User: The target is a bacterial HEAT repeat domain-containing protein. What site does this antibody Fv address?

Target: MIGSADEFVTLRSSGDPAEYRRAAHEEAPLAVWLAVIDGHPEYRKWVAHNKTVPLEVLDLLAGDEDAIVRLRVAGKRKVSDRILRRLADDSHESVRMRVARHRNASRETLRLLEQDSWDEVRKVVRDRLTD

Starting Fv: VH: QVQLVQSGAEVKKPGASVKVSCKASGYTSSLRYFHWVRQAPGQGLEWMGEIRFLLGYTNYNEKFNTRVTMTRDTSTSTVYMELSSLRSEDTAVYYCVLGEFIQDVVLFAYWGQGTTVTVSS VL: DIQLTQSPSFLSASVGDRVTITCSASTSVNYIEWYQQKPGKAPKLLIYTTSNLQSGVPSRFSGSGSGTEFTLTISSLQPEDFATYYCHQGFTKRRTFGQGTKLEIK

The predicted pose of the binder on its target:
Amino acid sequence: MIGSADEFVTLRSSGDPAEYRRAAHEEAPLAVWLAVIDGHPEYRKWVAHNKTVPLEVLDLLAGDEDAIVRLRVAGKRKVSDRILRRLADDSHESVRMRVARHRNASRETLRLLEQDSWDEVRKVVRDRLTD
Amino acid sequence: QVQLVQSGAEVKKPGASVKVSCKASGYTSSLRYFHWVRQAPGQGLEWMGEIRFLLGYTNYNEKFNTRVTMTRDTSTSTVYMELSSLRSEDTAVYYCVLGEFIQDVVLFAYWGQGTTVTVSS
Amino acid sequence: DIQLTQSPSFLSASVGDRVTITCSASTSVNYIEWYQQKPGKAPKLLIYTTSNLQSGVPSRFSGSGSGTEFTLTISSLQPEDFATYYCHQGFTKRRTFGQGTKLEIK
Repeated sequence: MIGSADEFVTLRSSGDPAEYRRAAHEEAPLAVWLAVIDGHPEYRKWVAHNKTVPLEVLDLLAGDEDAIVRLRVAGKRKVSDRILRRLADDSHESVRMRVARHRNASRETLRLLEQDSWDEVRKVVRDRLTD
Repeated sequence: QVQLVQSGAEVKKPGASVKVSCKASGYTSSLRYFHWVRQAPGQGLEWMGEIRFLLGYTNYNEKFNTRVTMTRDTSTSTVYMELSSLRSEDTAVYYCVLGEFIQDVVLFAYWGQGTTVTVSS
Repeated sequence: DIQLTQSPSFLSASVGDRVTITCSASTSVNYIEWYQQKPGKAPKLLIYTTSNLQSGVPSRFSGSGSGTEFTLTISSLQPEDFATYYCHQGFTKRRTFGQGTKLEIK
């Protein structure tokens, strides 16, 4: 278990595969994730990358000002339909495309994208909704 | 035990602005989902918007989007809702709400006492 | 926008009665919440995710439903249950409440 924000940053920035693999796979208390998000904004995408990070942390990061962080959230296999619905209205077209392609997006969430400004998003959504 | 204490009642003229404060105590996590909900006299509940305390991210009801601003002060655990260009129909009780995250849902678990805003000429 | 319509808007009942309030959504939603509000007080959460009782809520309250139709039931009405009841949805980022159901003593 990762016990501090500094430990996470150290593990993630290590050149040793065993260490950055720990950063990707180990659990941490909620307070540790929040401390990374608050004190180390360049590591927020790596918080989203962690396999054990709770949905409530992913929900927080879905509102991040950095589109790269929001892209990481939209790319998580386990991200919930509710978080995806929040991201369906994202300003960045690549985020909306990840929602359109995400296995957890419900039909109701996909319908939010039927009139998306990007024609490729509309095409993906139309194909999924006609099944 | 979580407490939300709001600023006192306000009387305003049409066209003015009001800024309501809400101070949270007894909550130890920096992950806080604040919402504002209003209720006109004899009417139902109307959601105005949310602010994510840690990052300051906001999400407004489009009905209010050009008139509402929500901010926070992390040093005092306080959130603010400012409503501009007030009209008589903005007369209401304004509630601060702190959400609780349970099973992928943010629930309106904790409510402030409400702040009465009266808009009259 | 997802509109929630409650039925009835007003209900008169006696202590001991079984009361059912319905909430109809304009589109399918995964779940809804129920709130109780007494005059001059802030709303209080009763039921979350359709059917789960909030801590401290008496077991005479229950919730059910799916899709577009949801219900709140009070199995044996008590004097403290006379209040206004609201349903709520957070399916999209814009949250909405039903118009409310005022429950009064007969």

Reply: A mostly helical surface with hydrophobic, acidic and arginine-rich patches. All structures and outcomes here come from computational prediction and assessment of the interface, not from measurement. Numbering is sequential along each chain; binder residues carry VH or VL, and unlabelled residues are the target's. Each design builds on the best so far, the template.

User: The first design has isoleucine in place of VH Asp104, which hydrogen-bonds to Ser80 and salt-bridges Arg82, and aspartate in place of VL Phe91, which lies against Arg85 and Glu108. Is predicted binding worse?

Reply: Yes, far worse, with no reliable placement on the target. Losing both a charge pair and aromatic packing may be responsible.

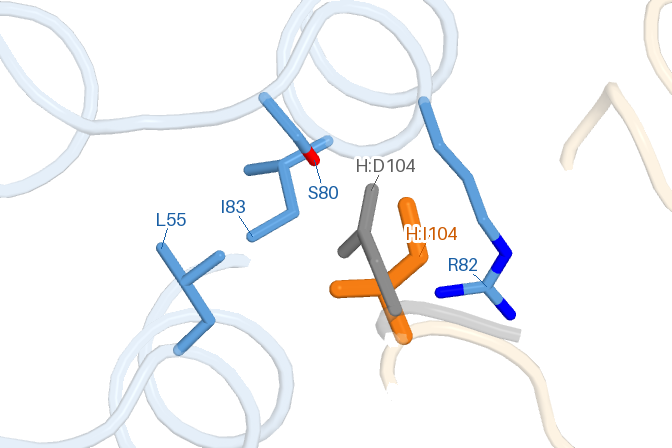
Isoleucine (orange) in place of VH Asp104 (gray), with target Ser80 and Arg82 (blue). Only one of the repeated predictions is pictured each time, with dashes for its possible hydrogen bonds; the text goes by what most predictions agree on, which may be fewer bonds.

User: How would you characterise tyrosine in place of that same VL Phe91, alone?

Reply: Greatly improved predicted binding; this becomes the template. The tyrosine rests against Arg82 and Arg85 and hydrogen-bonds to Asp81 and the Arg82 backbone. Its hydroxyl probably adds polar anchoring while the ring preserves packing.

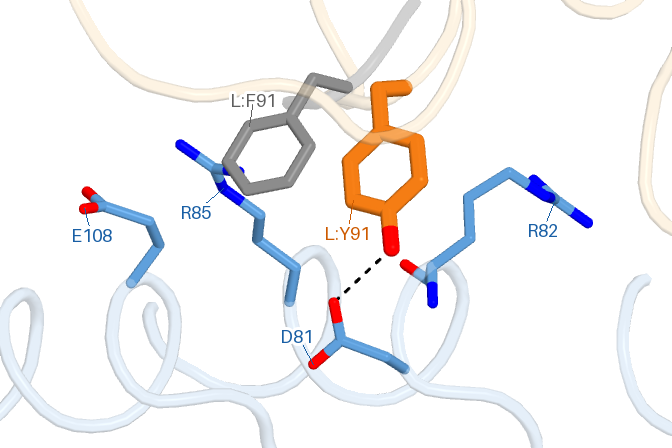
Tyrosine in place of VL Phe91, with Asp81, Arg82 and Arg85.

User: VH Phe101 contacts Leu55, Glu56 and Asp59, while VL Arg95 sits near the like-charged Arg86. Does tyrosine in place of each improve complementarity?

Reply: No, modelled binding worsens sharply, leaving no dependable pose. A hydroxyl may fit poorly at VH 101, but neither replacement is tested alone.

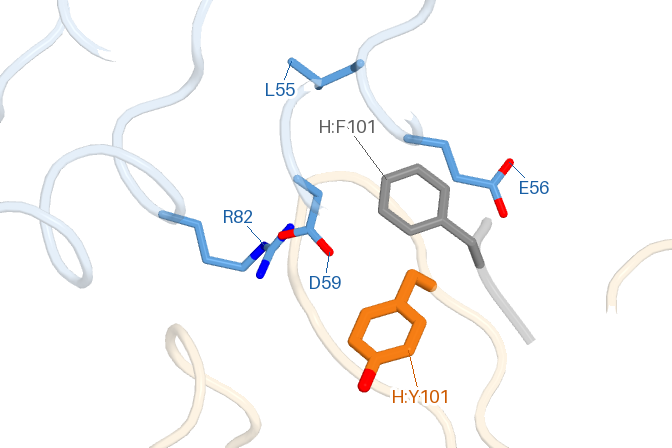
Tyrosine in place of VH Phe101, overlaid on the earlier pose, with Leu55, Glu56 and Asp59.

User: VH Leu31 touches Leu34 and Glu56, and the VL Gly90 backbone hydrogen-bonds to Arg86. Is binding impaired by phenylalanine in place of VH Leu31 plus arginine in place of VL Gly90?

Reply: Yes, the prediction is severely impaired, and the pose uncertain. Added bulk, or positive charge near the target's arginines, could explain it.

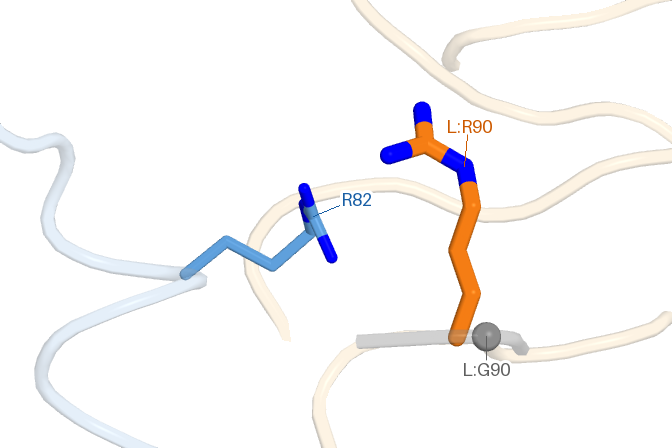
Arginine in place of VL Gly90, overlaid on the earlier pose, with Arg82.

User: VH Arg52 salt-bridges Asp59 and touches Leu60; VH Val106 grazes Asp59. Good or bad: serine in place of VH Arg52 with tyrosine in place of VH Val106?

Reply: Very bad for predicted binding. The tyrosine meets Arg82, but the serine only brushes Leu60. The lost salt bridge plausibly outweighs the new packing.

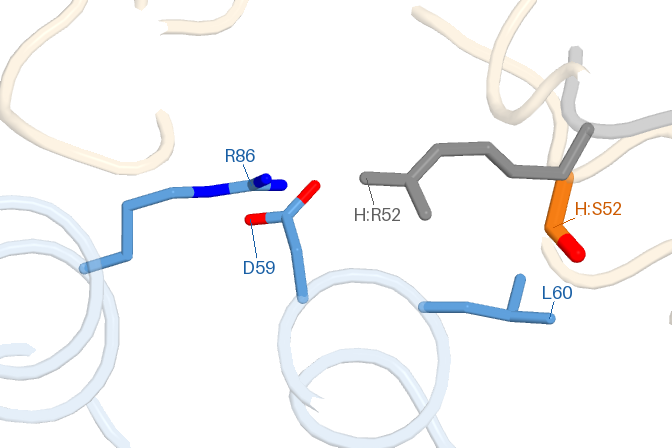
Serine in place of VH Arg52, with Asp59, Leu60 and Arg86.

User: Judge isoleucine in place of VH Ser30, which has no steady partner. Does binding drop?

Reply: No, it is predicted to hold steady, so the template stays. The isoleucine finds no lasting contact either, probably explaining the tie.

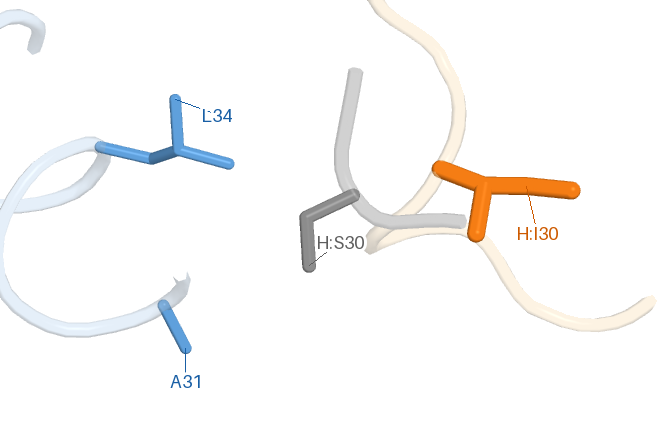
Isoleucine in place of VH Ser30, with Ala31 and Leu34.

User: VH Tyr57 hydrogen-bonds to Arg44 and Asp64, and VL Tyr91 to Asp81 and Arg82. Is glutamine in place of both worse than the template?

Reply: Yes, much worse in the prediction. VH Gln57 bonds to the Gly63 backbone and VL Gln91 touches Arg85, apparently poor compensation for two rings and their hydrogen bonds.

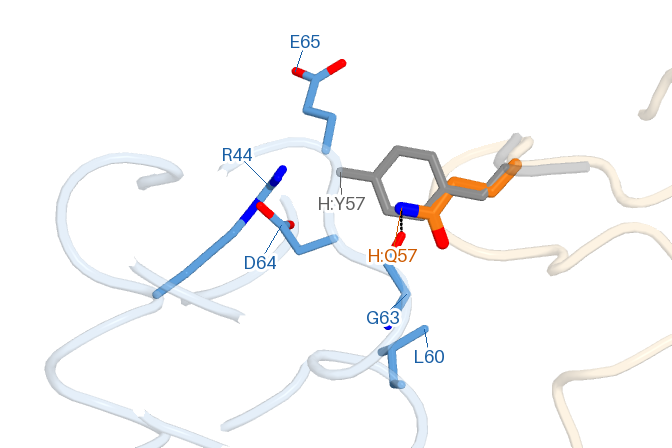
Glutamine in place of VH Tyr57, with Arg44, Gly63 and Asp64.

User: Characterise serine in place of VL Gly90, whose backbone bonds to Arg86, with tyrosine in place of VL Arg95, that arginine's neighbour.

Reply: Improved computed binding, and both enter the template. The serine backbone bonds to Arg82 and Arg86, and the tyrosine to Arg82. Extra hydrogen bonds and less charge repulsion likely help, though the credit cannot be divided.

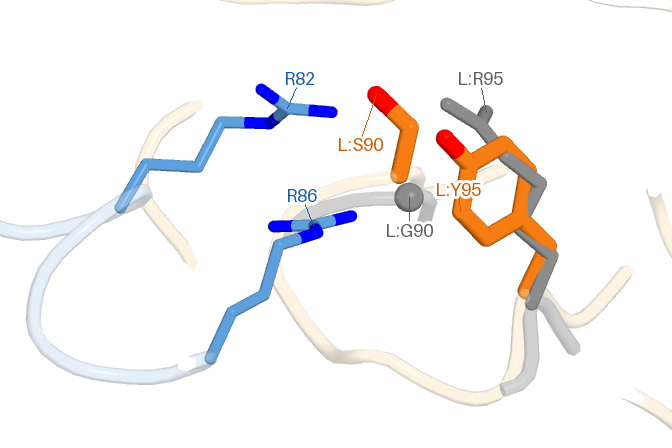
Serine in place of VL Gly90 and tyrosine in place of VL Arg95, with Arg82 and Arg86.

User: VH Ser30 now skims Leu34. Does isoleucine in its place improve complementarity on this template?

Reply: Yes, predicted binding improves, and the replacement is kept. Isoleucine settles against Leu34, while VH Arg32 gains packing there and a salt bridge to Glu56. Given the earlier tie, the benefit seems to depend on how the template positions this loop.

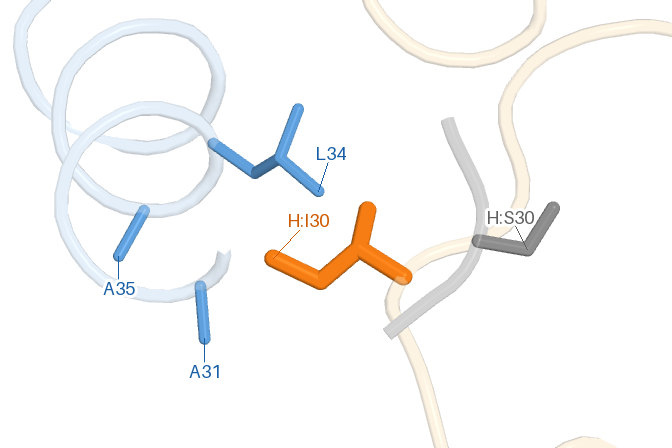
Isoleucine in place of VH Ser30, with the old binder overlaid on the new pose beside Ala31, Leu34 and Ala35.

User: VH Leu55 lies against Arg44, Leu60 and Asp64. Is binding impaired by phenylalanine in its place?

Reply: No, it is preserved in the model, and the template stays. The ring also reaches Ile37 and Gly63, but VH Leu54 loses Leu34, perhaps cancelling the gain.

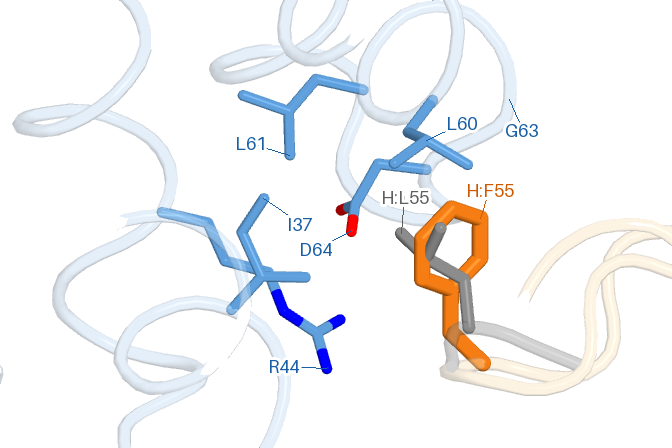
Phenylalanine in place of VH Leu55, with Ile37, Arg44 and Leu60.

User: Good or bad: histidine in place of VL Tyr91, which bonds to Asp81 and leans on Arg82 and Arg85?

Reply: Predicted to be very bad, with no trustworthy pose. The shorter histidine probably cannot reproduce tyrosine's packing and reach to Asp81.

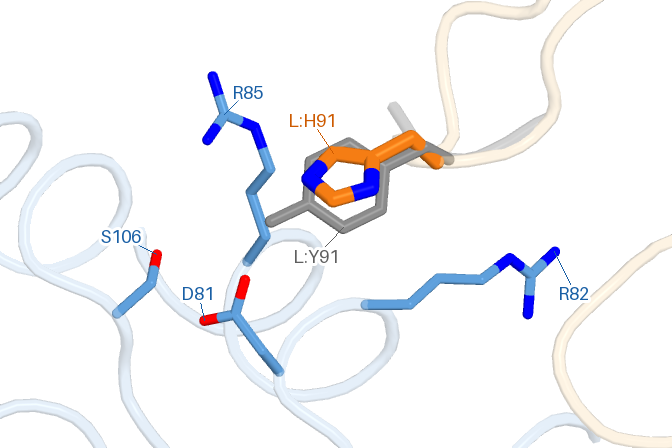
Histidine in place of VL Tyr91, overlaid on the earlier pose, with Asp81, Arg82 and Arg85.

User: VH Arg32 contacts Leu34 and Leu60 and salt-bridges Glu56. With leucine in its place, does binding drop?

Reply: Yes, computed binding drops. Leucine makes no stable contact, suggesting that arginine's length and charge matter even beside hydrophobic residues.

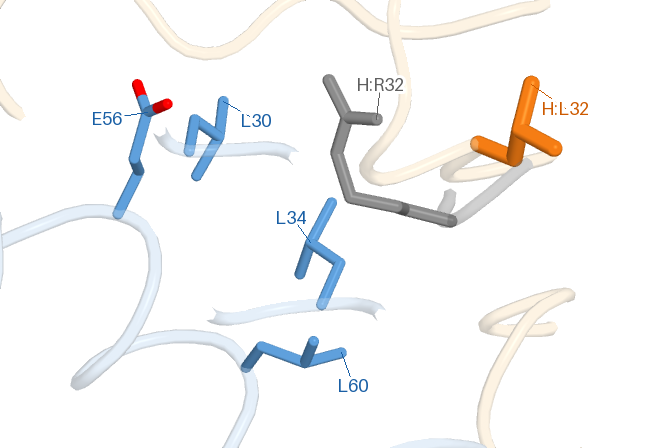
Leucine in place of VH Arg32, with Leu34, Glu56 and Leu60.

User: VH Asp104 bonds to Ser80 and nestles against Leu55 and Arg82. Is a design with methionine in its place worse?

Reply: Yes, predicted binding is far worse, without a settled pose. Methionine is longer and uncharged, and presumably cannot supply the carboxylate's polar interactions.

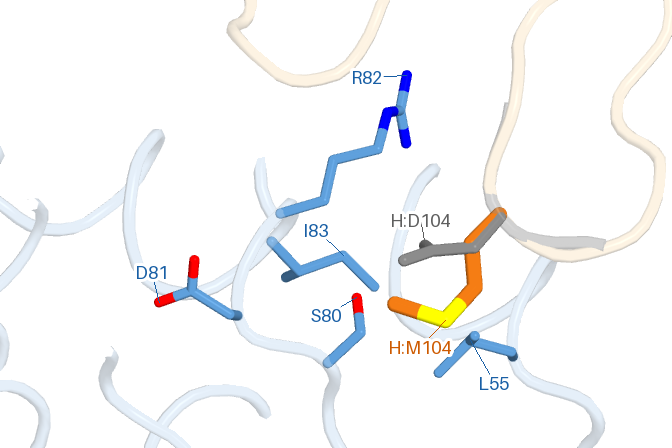
Methionine in place of VH Asp104, overlaid on the earlier pose, with Ser80 and Arg82.

User: Characterise serine in place of VL Thr92, which touches Arg85 and bonds through its backbone to Arg86.

Reply: Essentially unchanged predicted binding, so threonine stays. Serine loses the Arg85 packing but keeps the backbone bond, suggesting the methyl group contributes little.

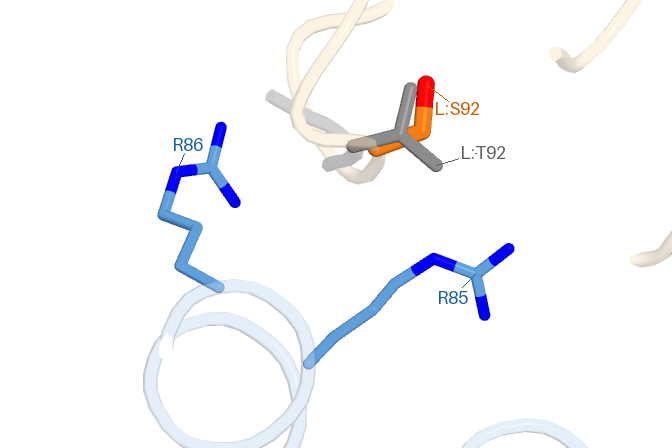
Serine in place of VL Thr92, with Arg85 and Arg86.

User: Does complementarity improve with leucine in place of VH Asp104, Ser80's partner, and glycine in place of VL Ser90, whose backbone bonds to Arg82 and Arg86?

Reply: No, modelled binding worsens greatly, and placement is unreliable. Losing the aspartate may suffice, as the methionine design suggests, although glycine could contribute.

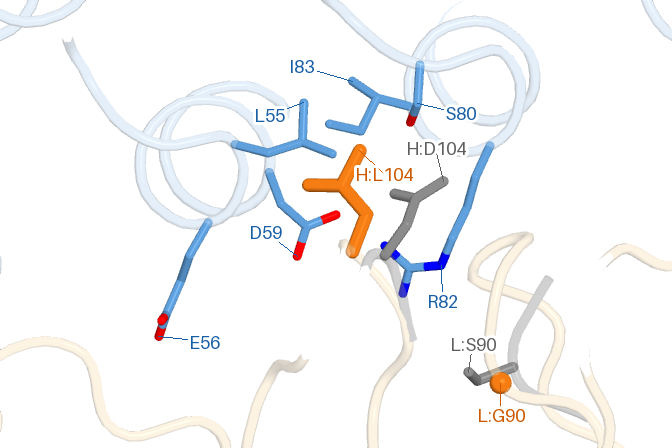
Leucine in place of VH Asp104 and glycine in place of VL Ser90, overlaid on the earlier pose, with Leu55, Ser80 and Arg82.

User: VH Arg32 pairs with Glu56, and VL Tyr95 hydrogen-bonds to Arg82 and Arg86. Is binding impaired by tyrosine in place of VH Arg32 plus proline in place of VL Tyr95?

Reply: Yes, it is expected to be heavily impaired. Neither new residue keeps a consistent contact, so losses at both patches probably add up.

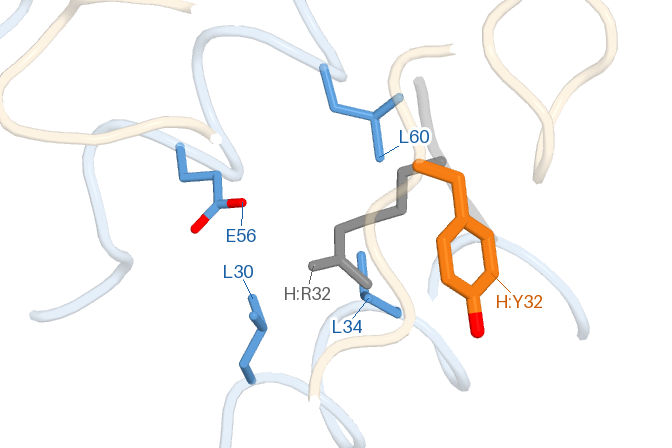
Tyrosine in place of VH Arg32, with Leu34, Glu56 and Leu60.

User: Which design is best overall?

Reply: The one carrying VH Ile30, VL Ser90, VL Tyr91 and VL Tyr95. Its interface is confidently modelled, and its predicted binding is far better than the starting Fv's.

Final Fv: VH: QVQLVQSGAEVKKPGASVKVSCKASGYTSILRYFHWVRQAPGQGLEWMGEIRFLLGYTNYNEKFNTRVTMTRDTSTSTVYMELSSLRSEDTAVYYCVLGEFIQDVVLFAYWGQGTTVTVSS VL: DIQLTQSPSFLSASVGDRVTITCSASTSVNYIEWYQQKPGKAPKLLIYTTSNLQSGVPSRFSGSGSGTEFTLTISSLQPEDFATYYCHQSYTKRYTFGQGTKLEIK

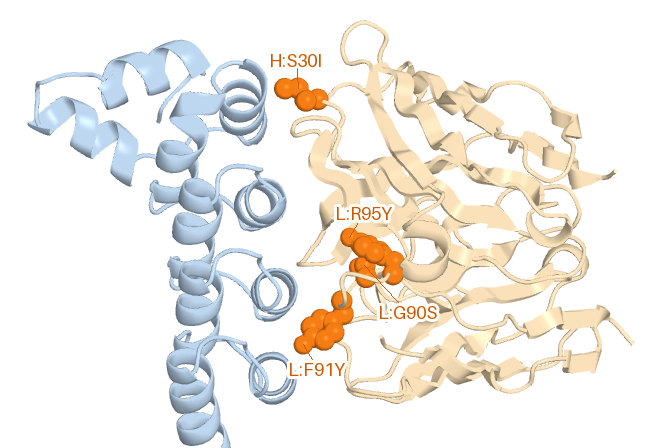
The final complex, with the target pale blue, the binder pale orange and changed side chains as orange spheres.

User: What does this target want from a binder?

Reply: Around Arg82, Arg85 and Arg86, the predictions favor neutral hydrogen-bonding groups: tyrosine at VL 91, reaching Asp81, and serine at VL 90 together with tyrosine at VL 95. They favor aspartate at VH 104 beside Ser80, and arginines at VH 32 and VH 52 facing Glu56 and Asp59. Hydrophobic side chains at VH 30, VH 54 and VH 55 cover Leu34, Ile37 and Leu60, with aromatic rings retained at VH 57 and VH 101.

They disfavor hydrophobic replacements at VH 104, smaller polar residues at VL 91 and removing either of those VH arginines. Evidence for keeping VH Arg52, VH Tyr57 and VH Phe101, and for avoiding positive charge beside the target's arginines, is weaker because it comes only from paired replacements.